# Mutating a minibinder against a Phasmatodea lipocalin-family protein

The target is a lipocalin/cytosolic fatty-acid binding domain-containing protein from Phasmatodea.

Target sequence: MCPYLCGEGFQGLWYELRRQPNAFEPDSVCVTGDVAVTPQGGLTIVNRWYNTVSSQHVLLNGVLRRANNDSQDGRLIVKFTNTNTDVEYSVLGTDYDNYLVVWSCWASSVVNGVPQYTGYSWVLGRNKVLSQEALDAVSSIETSHNIDRTLYEDTRHDNCPINSST

Starting binder: DDDDFNPFMISQIVQMVEQFKKKNGLKKHSKGDDVEELAKLLQKVFRKPGSSFRKIAKKLLNQ

Predicted structure:
Amino acid sequence: MCPYLCGEGFQGLWYELRRQPNAFEPDSVCVTGDVAVTPQGGLTIVNRWYNTVSSQHVLLNGVLRRANNDSQDGRLIVKFTNTNTDVEYSVLGTDYDNYLVVWSCWASSVVNGVPQYTGYSWVLGRNKVLSQEALDAVSSIETSHNIDRTLYEDTRHDNCPINSST
Amino acid sequence: DDDDFNPFMISQIVQMVEQFKKKNGLKKHSKGDDVEELAKLLQKVFRKPGSSFRKIAKKLLNQ
Repeated sequence: MCPYLCGEGFQGLWYELRRQPNAFEPDSVCVTGDVAVTPQGGLTIVNRWYNTVSSQHVLLNGVLRRANNDSQDGRLIVKFTNTNTDVEYSVLGTDYDNYLVVWSCWASSVVNGVPQYTGYSWVLGRNKVLSQEALDAVSSIETSHNIDRTLYEDTRHDNCPINSST
Repeated sequence: DDDDFNPFMISQIVQMVEQFKKKNGLKKHSKGDDVEELAKLLQKVFRKPGSSFRKIAKKLLNQ
């Protein structure tokens, strides 16, 4: 468990291994995030996936920063460069070398004028398969945060379509 | 009002519209047929009614 965000520790490729169903990436496979360090010591991320309904490869560029530089809570902001819009994520736990558990909360409906919020979580890995030690660590994190693990869907990474657009 | 998409969805929609415009040779304006075609694509991808996407499709096709 890392109580602090280590910016360079996120560098490199992450596979999305499973996700709770959400409206943001239905029918998305081969989902990855590739994190790089900028010359100023900040982080960028390239999200790539294939959508099986549109038969299109998607690539989104973002700039990643701590939500509060004076706080080492797990909150991160991804600013998508094509829209200049922010999304907040919480890192619930990571060992940087194997697994990463991420959560985000969004308004999902309004009941009697009161916004209702739904949380969504993702499990990512440096490899397409997690070791048993990493799986146990992920399970412990999910349990401690009351994440409903029965909702998870596995993200497919086999037979990924080749991007031939250039 | 269907303009309240999550920012992650908005970024995807913008990229999909850019790909749609490139594939169909479109510039800064669009015909109603293009708006409806894009709205139907977005409906299939995000599993929402096509009416949810018509406004944003028209806006982005005309940029």

All structures and binding outcomes here came from a prediction model, and none was measured.

## Mutant 1

The binder mutation was R to K at position 47, a loop arginine that touched target P26 and formed a salt bridge with target D27. Predicted affinity was about level with that of the template (the best design so far), which stayed unchanged. Lysine lost P26 but kept the salt bridge, so positive charge was probably enough here.

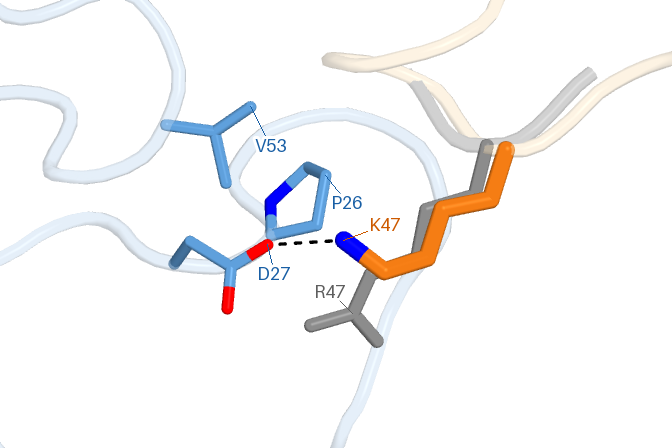
R to K at position 47 near target P26, D27 and V53, with the old side chain gray, the new one orange and target residues blue. Dashes in these pictures mark polar contacts in a single prediction; only those that persist from model to model count as bonds in the text.

## Mutant 2

This combined N to V at position 6, F to V at 8 and K to E at 44. N6 had touched target F24 and W106, F8 target F24, W49, L60 and F80, and K44 target V53. Predicted binding trailed the template's badly, and the model could not place the binder reliably. Valine may have underfilled the hydrophobic patch around position 8, though the other mutations could have contributed.

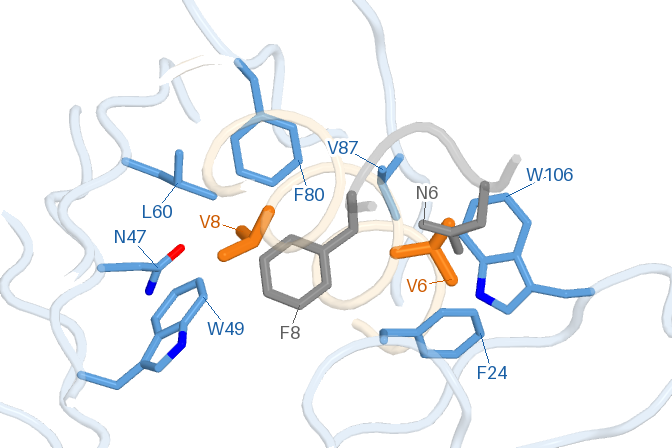
Valines at positions 6 and 8, overlaid on the template's pose near target F24, W49, F80 and W106.

## Mutant 3

The mutations were N to P at position 6, Q to K at 12 and R to K at 47. Besides the N6 and R47 contacts above, Q12 had rested on target W49 and hydrogen-bonded to the target F24 backbone. This binder was predicted to engage far less tightly than the template, with no dependable pose. Since K47 alone had been tolerated, suspicion fell on the rigid proline or the new charge among aromatic rings.

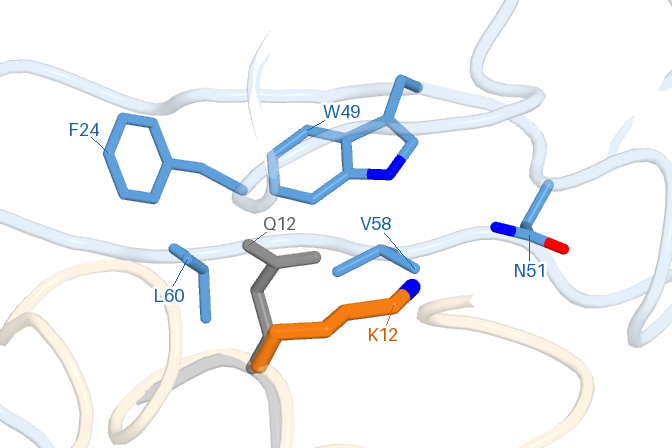
Q to K at position 12, overlaid on the template's pose near target F24, W49 and N51.

## Mutant 4

M to P at position 9 replaced a first-helix residue lying against target F24. Against the template, the mutant lost on predicted affinity, and its placement was uncertain. Proline lacks a backbone NH and methionine's reach, so it may have disturbed both the helix and the packing.

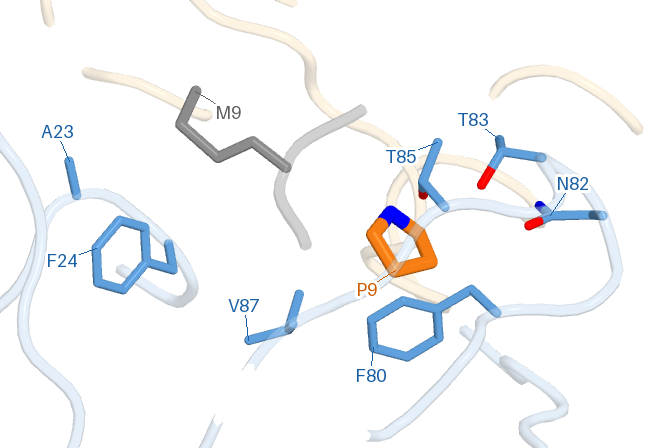
M to P at position 9, overlaid on the template's pose near target A23 and F24.

## Mutant 5

This had I to V at position 10, Q to E at 15 and F to Y at 46. I10 had grazed target T83, and F46 target A23, F24 and P26. Q15 had touched target V58 and L59, hydrogen-bonding to the latter's backbone. Predicted affinity was roughly maintained, and the template was kept.

V10 still only brushed T83, E15 lay on target V58 and L60 without the hydrogen bond, and Y46 rested on P26. Binder M16 picked up target Q56, so gains may have offset losses.

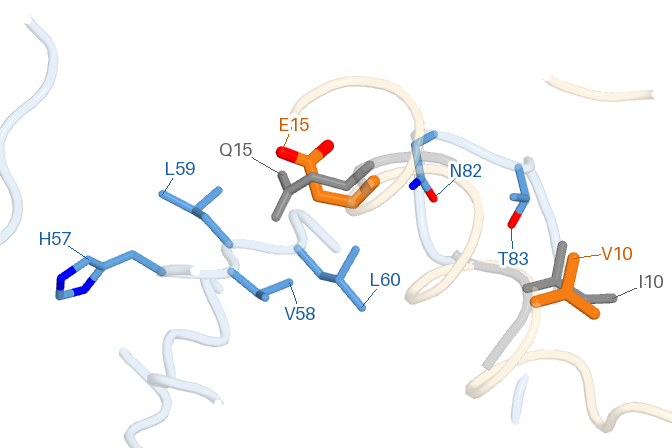
Q to E at position 15 and I to V at 10, near target V58, L59, L60 and T83.

## Mutant 6

The mutations were F to I at position 8, Q to Y at 12 and V to I at 45. F8 had sat against target F24, W49, L60 and F80, Q12 against target F24 and W49, and V45 against target S54 from the second helix. Predicted binding far surpassed the template's, and this became the new template.

I8 packed on target F24, F80 and V87, while I45 kept S54. Y12 lay against target W49 and V58 and hydrogen-bonded to target W49 and N51. Binder F46 settled onto F24, although Q15 let go of V58 and L59. A ring with a polar tip plausibly suited this partly aromatic, partly polar surface, but the gain belonged to the set as a whole.

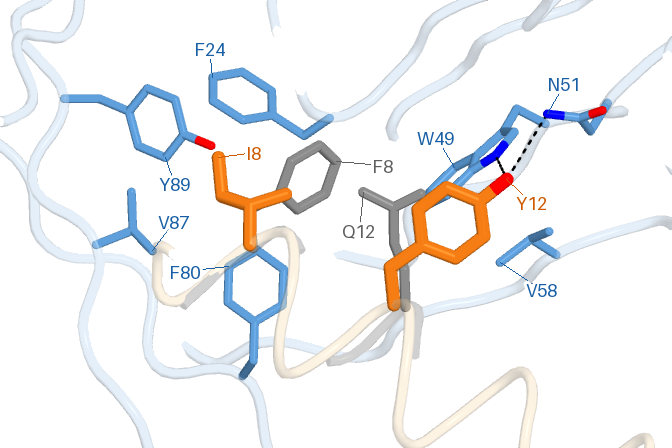
F to I at position 8 and Q to Y at 12, near target F24, W49, N51, V58, F80 and V87.

## Mutant 7

This carried D to N at position 3, Y to L at 12 and R to K at 47. D3 had no lasting target contact, Y12 had engaged target W49, N51 and V58, and R47 target P26 and D27. The binder was modelled as holding on far less tightly than the template, and no reliable pose emerged. Losing the tyrosine seemed the likeliest cause, though this combination could not establish it.

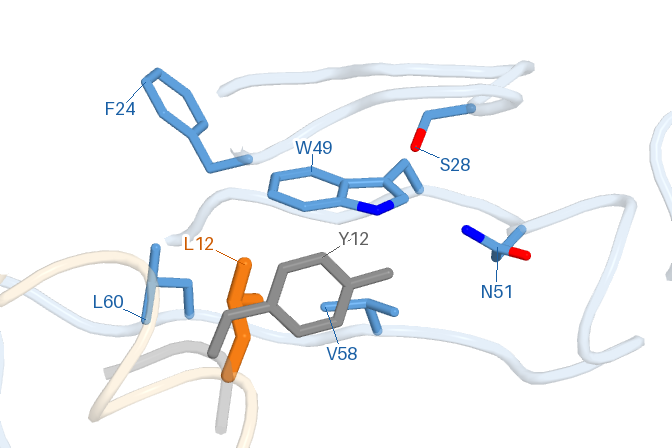
Y to L at position 12 near target W49, N51 and V58.

## Mutant 8

The mutations were I to V at position 8, V to S at 14 and F to V at 46. I8 had touched target F24, F80 and V87, V14 target N82 and T83, and F46 target F24. Against the template, the mutant lost heavily on predicted affinity and could not be placed with confidence. Every mutation removed hydrophobic surface, perhaps leaving too little to cover F24 and its neighbors.

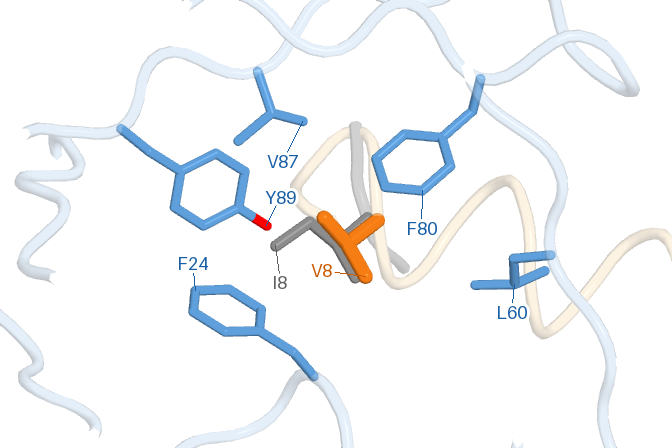
I to V at position 8 near target F24, F80 and V87.

## Mutant 9

This combined N to P at position 6, F to Y at 46 and R to K at 47. The old residues had contacted target W106, F24, and P26 with D27, respectively. Predicted affinity fell far below the template's, leaving the pose unresolved. Proline may have constrained the N-terminal loop, or the added hydroxyl may have fitted poorly beside F24.

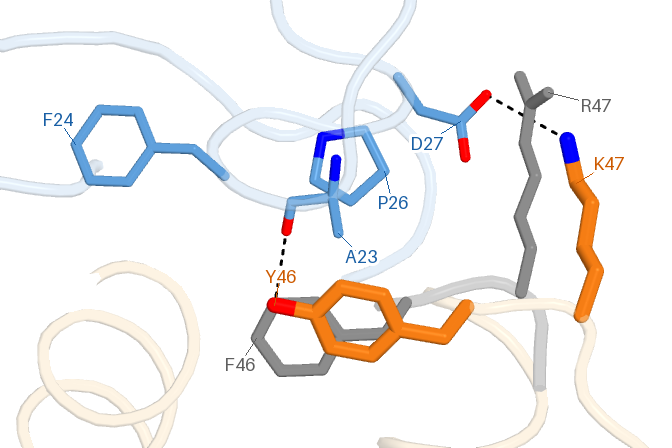
F to Y at position 46 and R to K at 47, near target A23, F24, P26 and D27.

## Mutant 10

The mutations were S to D at position 11, Q to R at 19 and I to Y at 45. S11 had nestled against target L60 and F80, hydrogen-bonding to target N82 and T83. Q19 had bonded to the target H57 backbone, and I45 had touched target S54. Predicted binding lagged far behind the template's, with no trustworthy pose. Burying aspartate beside L60 and F80 could be costly, as could the extra bulk at 19 and 45.

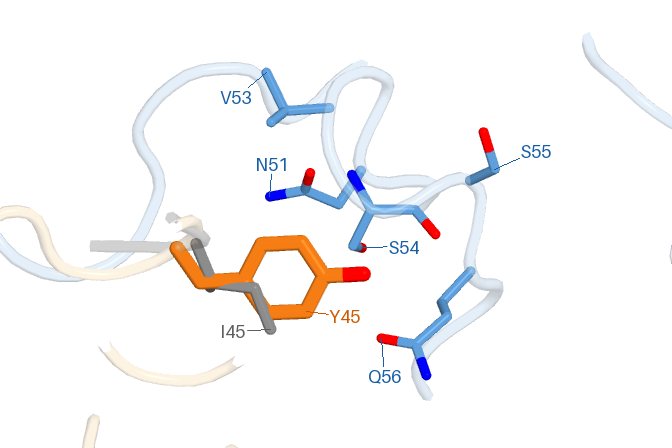
I to Y at position 45, overlaid on the template's pose near target V53 and S54.

## Mutant 11

F to D at position 46 replaced the second-helix ring that rested on target F24. This binder was expected to engage much less tightly than the template, and its position was undetermined. Aspartate probably forfeited the aromatic packing while bringing charge to a nonpolar spot.

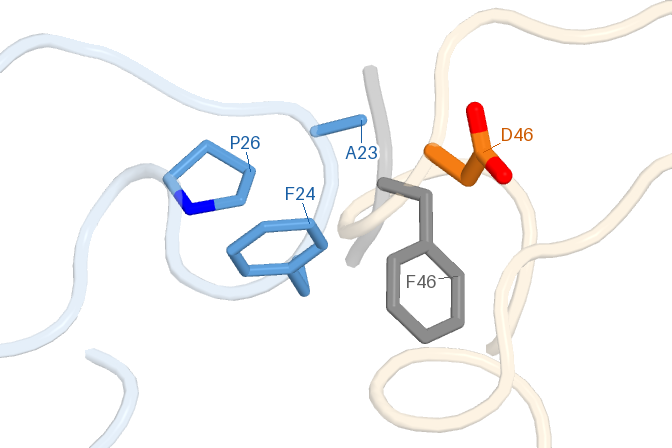
F to D at position 46, overlaid on the template's pose near target A23, F24 and P26.

## Mutant 12

Y to L at position 12 was tested alone, replacing the residue that hydrogen-bonded to target W49 and N51 and touched V58. Against the template, it lost by a wide margin on predicted affinity. Leucine packed on target F24, W49 and L60 without hydrogen bonds, and binder N6 and P7 lost target W106. Hydrophobicity alone apparently could not replace tyrosine's ring and hydroxyl. This mutation could also have accounted for mutant 7.

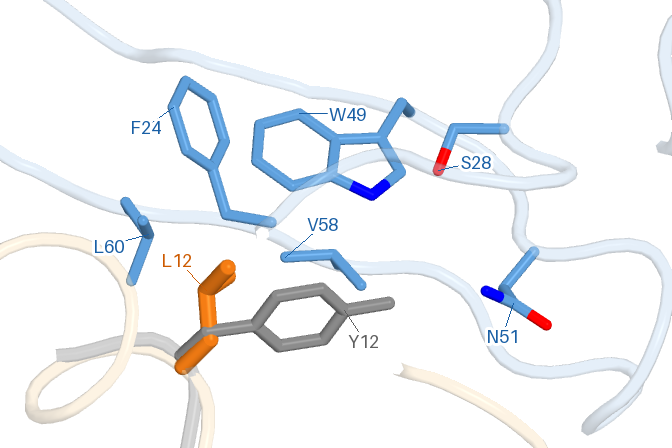
Y to L at position 12 near target F24, W49, N51 and L60.

## Mutant 13

M to H at position 16 changed a first-helix residue that leaned on target V58. Predicted affinity increased over the template's, and this became the new template.

H16 packed against target W49 and N51 and hydrogen-bonded to W49. Y12 gave up its own hydrogen bonds and gained target F24, L60 and F80, while binder N6 and P7 left target W106. Histidine seemed to take over the polar role, letting tyrosine cover more of the hydrophobic patch.

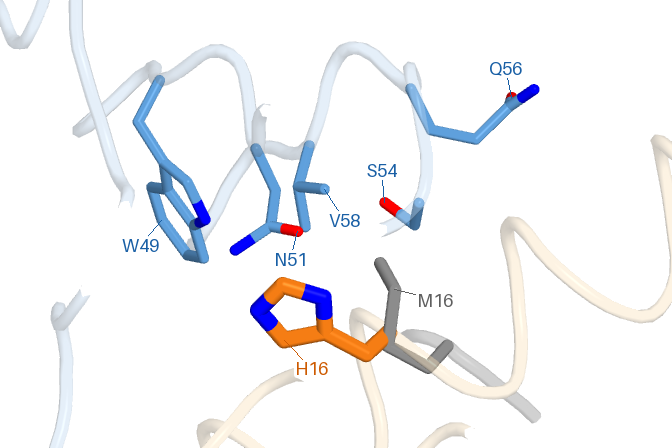
M to H at position 16 near target W49, N51 and V58.

## Mutant 14

This had N to Y at position 6, I to Y at 10 and Q to W at 15. N6 had hydrogen-bonded to the target A107 backbone, and I10 had skimmed target T83. Q15 had touched target L60 and bonded to target N82 and the L59 backbone. Predicted binding fell well short of the template's.

Y6 reached target W106 and S108, Y10 packed on T83, and W15 spread over target Q56, H57, V58 and L60, keeping the L59 bond. However, H16 lost target W49 and Y12 lost target F80, suggesting that the added bulk displaced more valuable contacts.

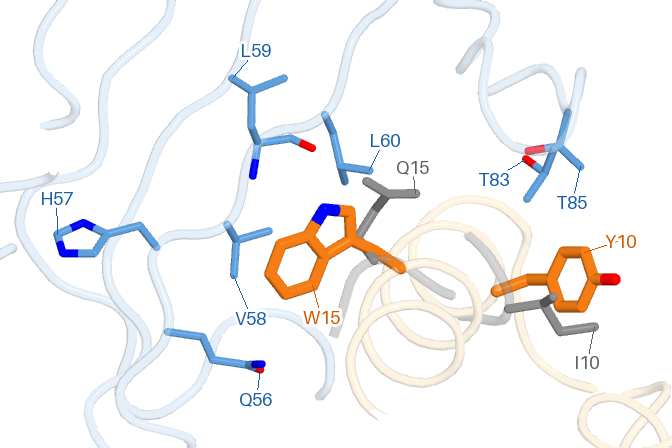
Q to W at position 15 and I to Y at 10, near target V58, L59, L60 and T83.

## Mutant 15

The mutations were S to A at position 11, F to L at 20 and F to Y at 46. S11 had engaged target L60, F80, N82 and T83, F20 had no persistent target contact, and F46 had touched target F24. The binder was predicted to engage far less tightly than the template.

A11 kept only L60, L20 met target Q56, and Y46 moved to target P26. H16 again lost target W49. The missing serine hydroxyl may have mattered, but its effect was not isolated.

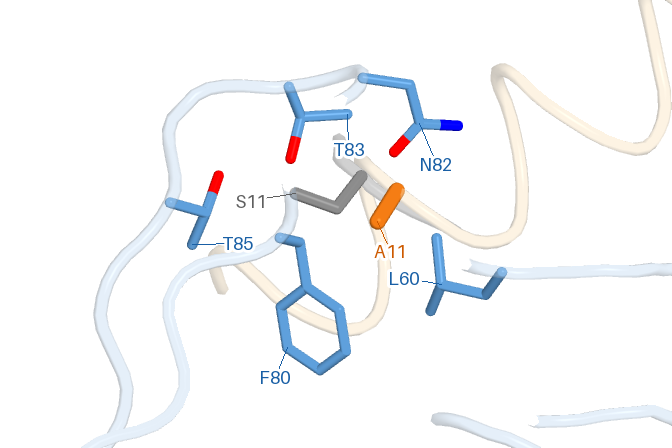
S to A at position 11 near target L60, F80, N82 and T83.

## Mutant 16

F to Y at position 46 was made alone, adding a hydroxyl to the ring on target F24. Against the template, the mutant lost heavily on predicted affinity.

Y46 shifted to target P26, which R47 lost, while I45 left target S54 and H16 stopped packing on target W49. The hydroxyl probably repositioned the second helix. Mutant 5 had tolerated it, perhaps because F46 barely reached F24 in that earlier template, or because the accompanying mutations compensated.

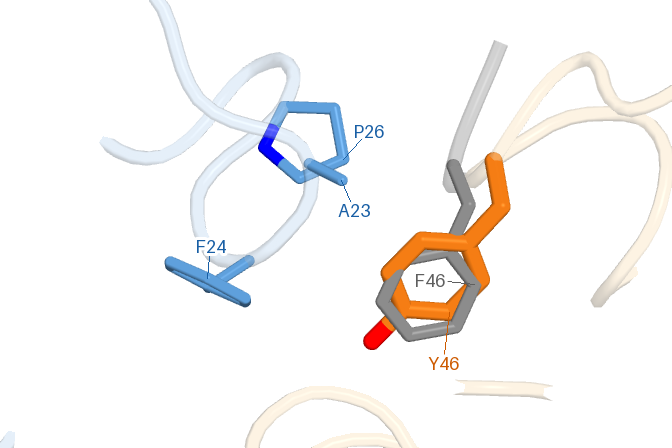
F to Y at position 46 near target A23, F24 and P26.

## Mutant 17

F to L at position 20 changed a first-helix residue with no stable target contact. Predicted affinity dropped sharply from the template's, and no credible pose was found. Interface contacts did not explain this, though F20 may have supported the binder's own fold.

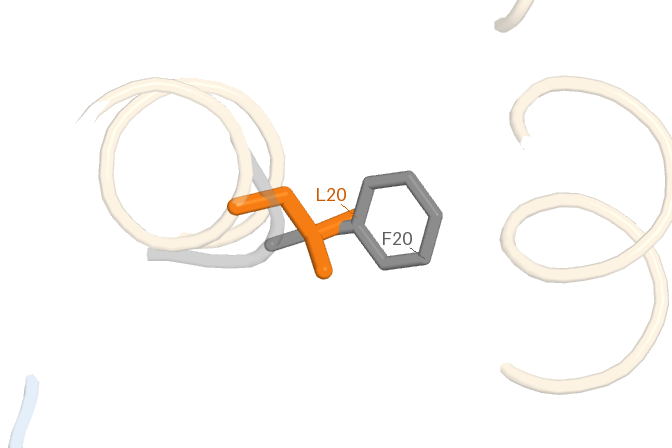
F to L at position 20, overlaid on the template's pose, with no target residue close enough to draw.

## The best design and what the target wants

Mutant 13 was best overall, with a confidently modelled interface and far better predicted binding than the start. It carried F to I at position 8, Q to Y at 12, M to H at 16 and V to I at 45.

Final sequence: DDDDFNPIMISYIVQHVEQFKKKNGLKKHSKGDDVEELAKLLQKIFRKPGSSFRKIAKKLLNQ

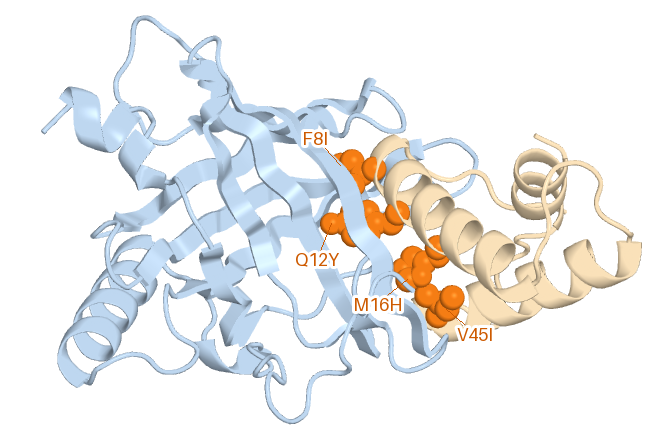
The final complex, with the target pale blue, the binder pale orange and side chains differing from the start as orange spheres.

The predictions favored a first helix covering target F24, W49, L60 and F80, with hydrophobic I8 and M9, aromatic Y12, and H16 hydrogen-bonding to W49. Small, polar S11 and the amide of Q15 tied it to target N82, T83 and L59, although neither was tested alone. Farther along the binder, they favored I45 against target V53 and S54, phenylalanine at 46 against F24, and a positive charge at 47 facing target D27.

The clearest mutations to avoid were proline at 9, leucine at 12 or 20, and aspartate at 46, along with tyrosine at 46 once F46 rested on F24. Valine at 8, proline at 6, charge at 11 or 12, and large aromatics at 6, 10, 15 or 45 fared poorly too, but were only tried in combinations.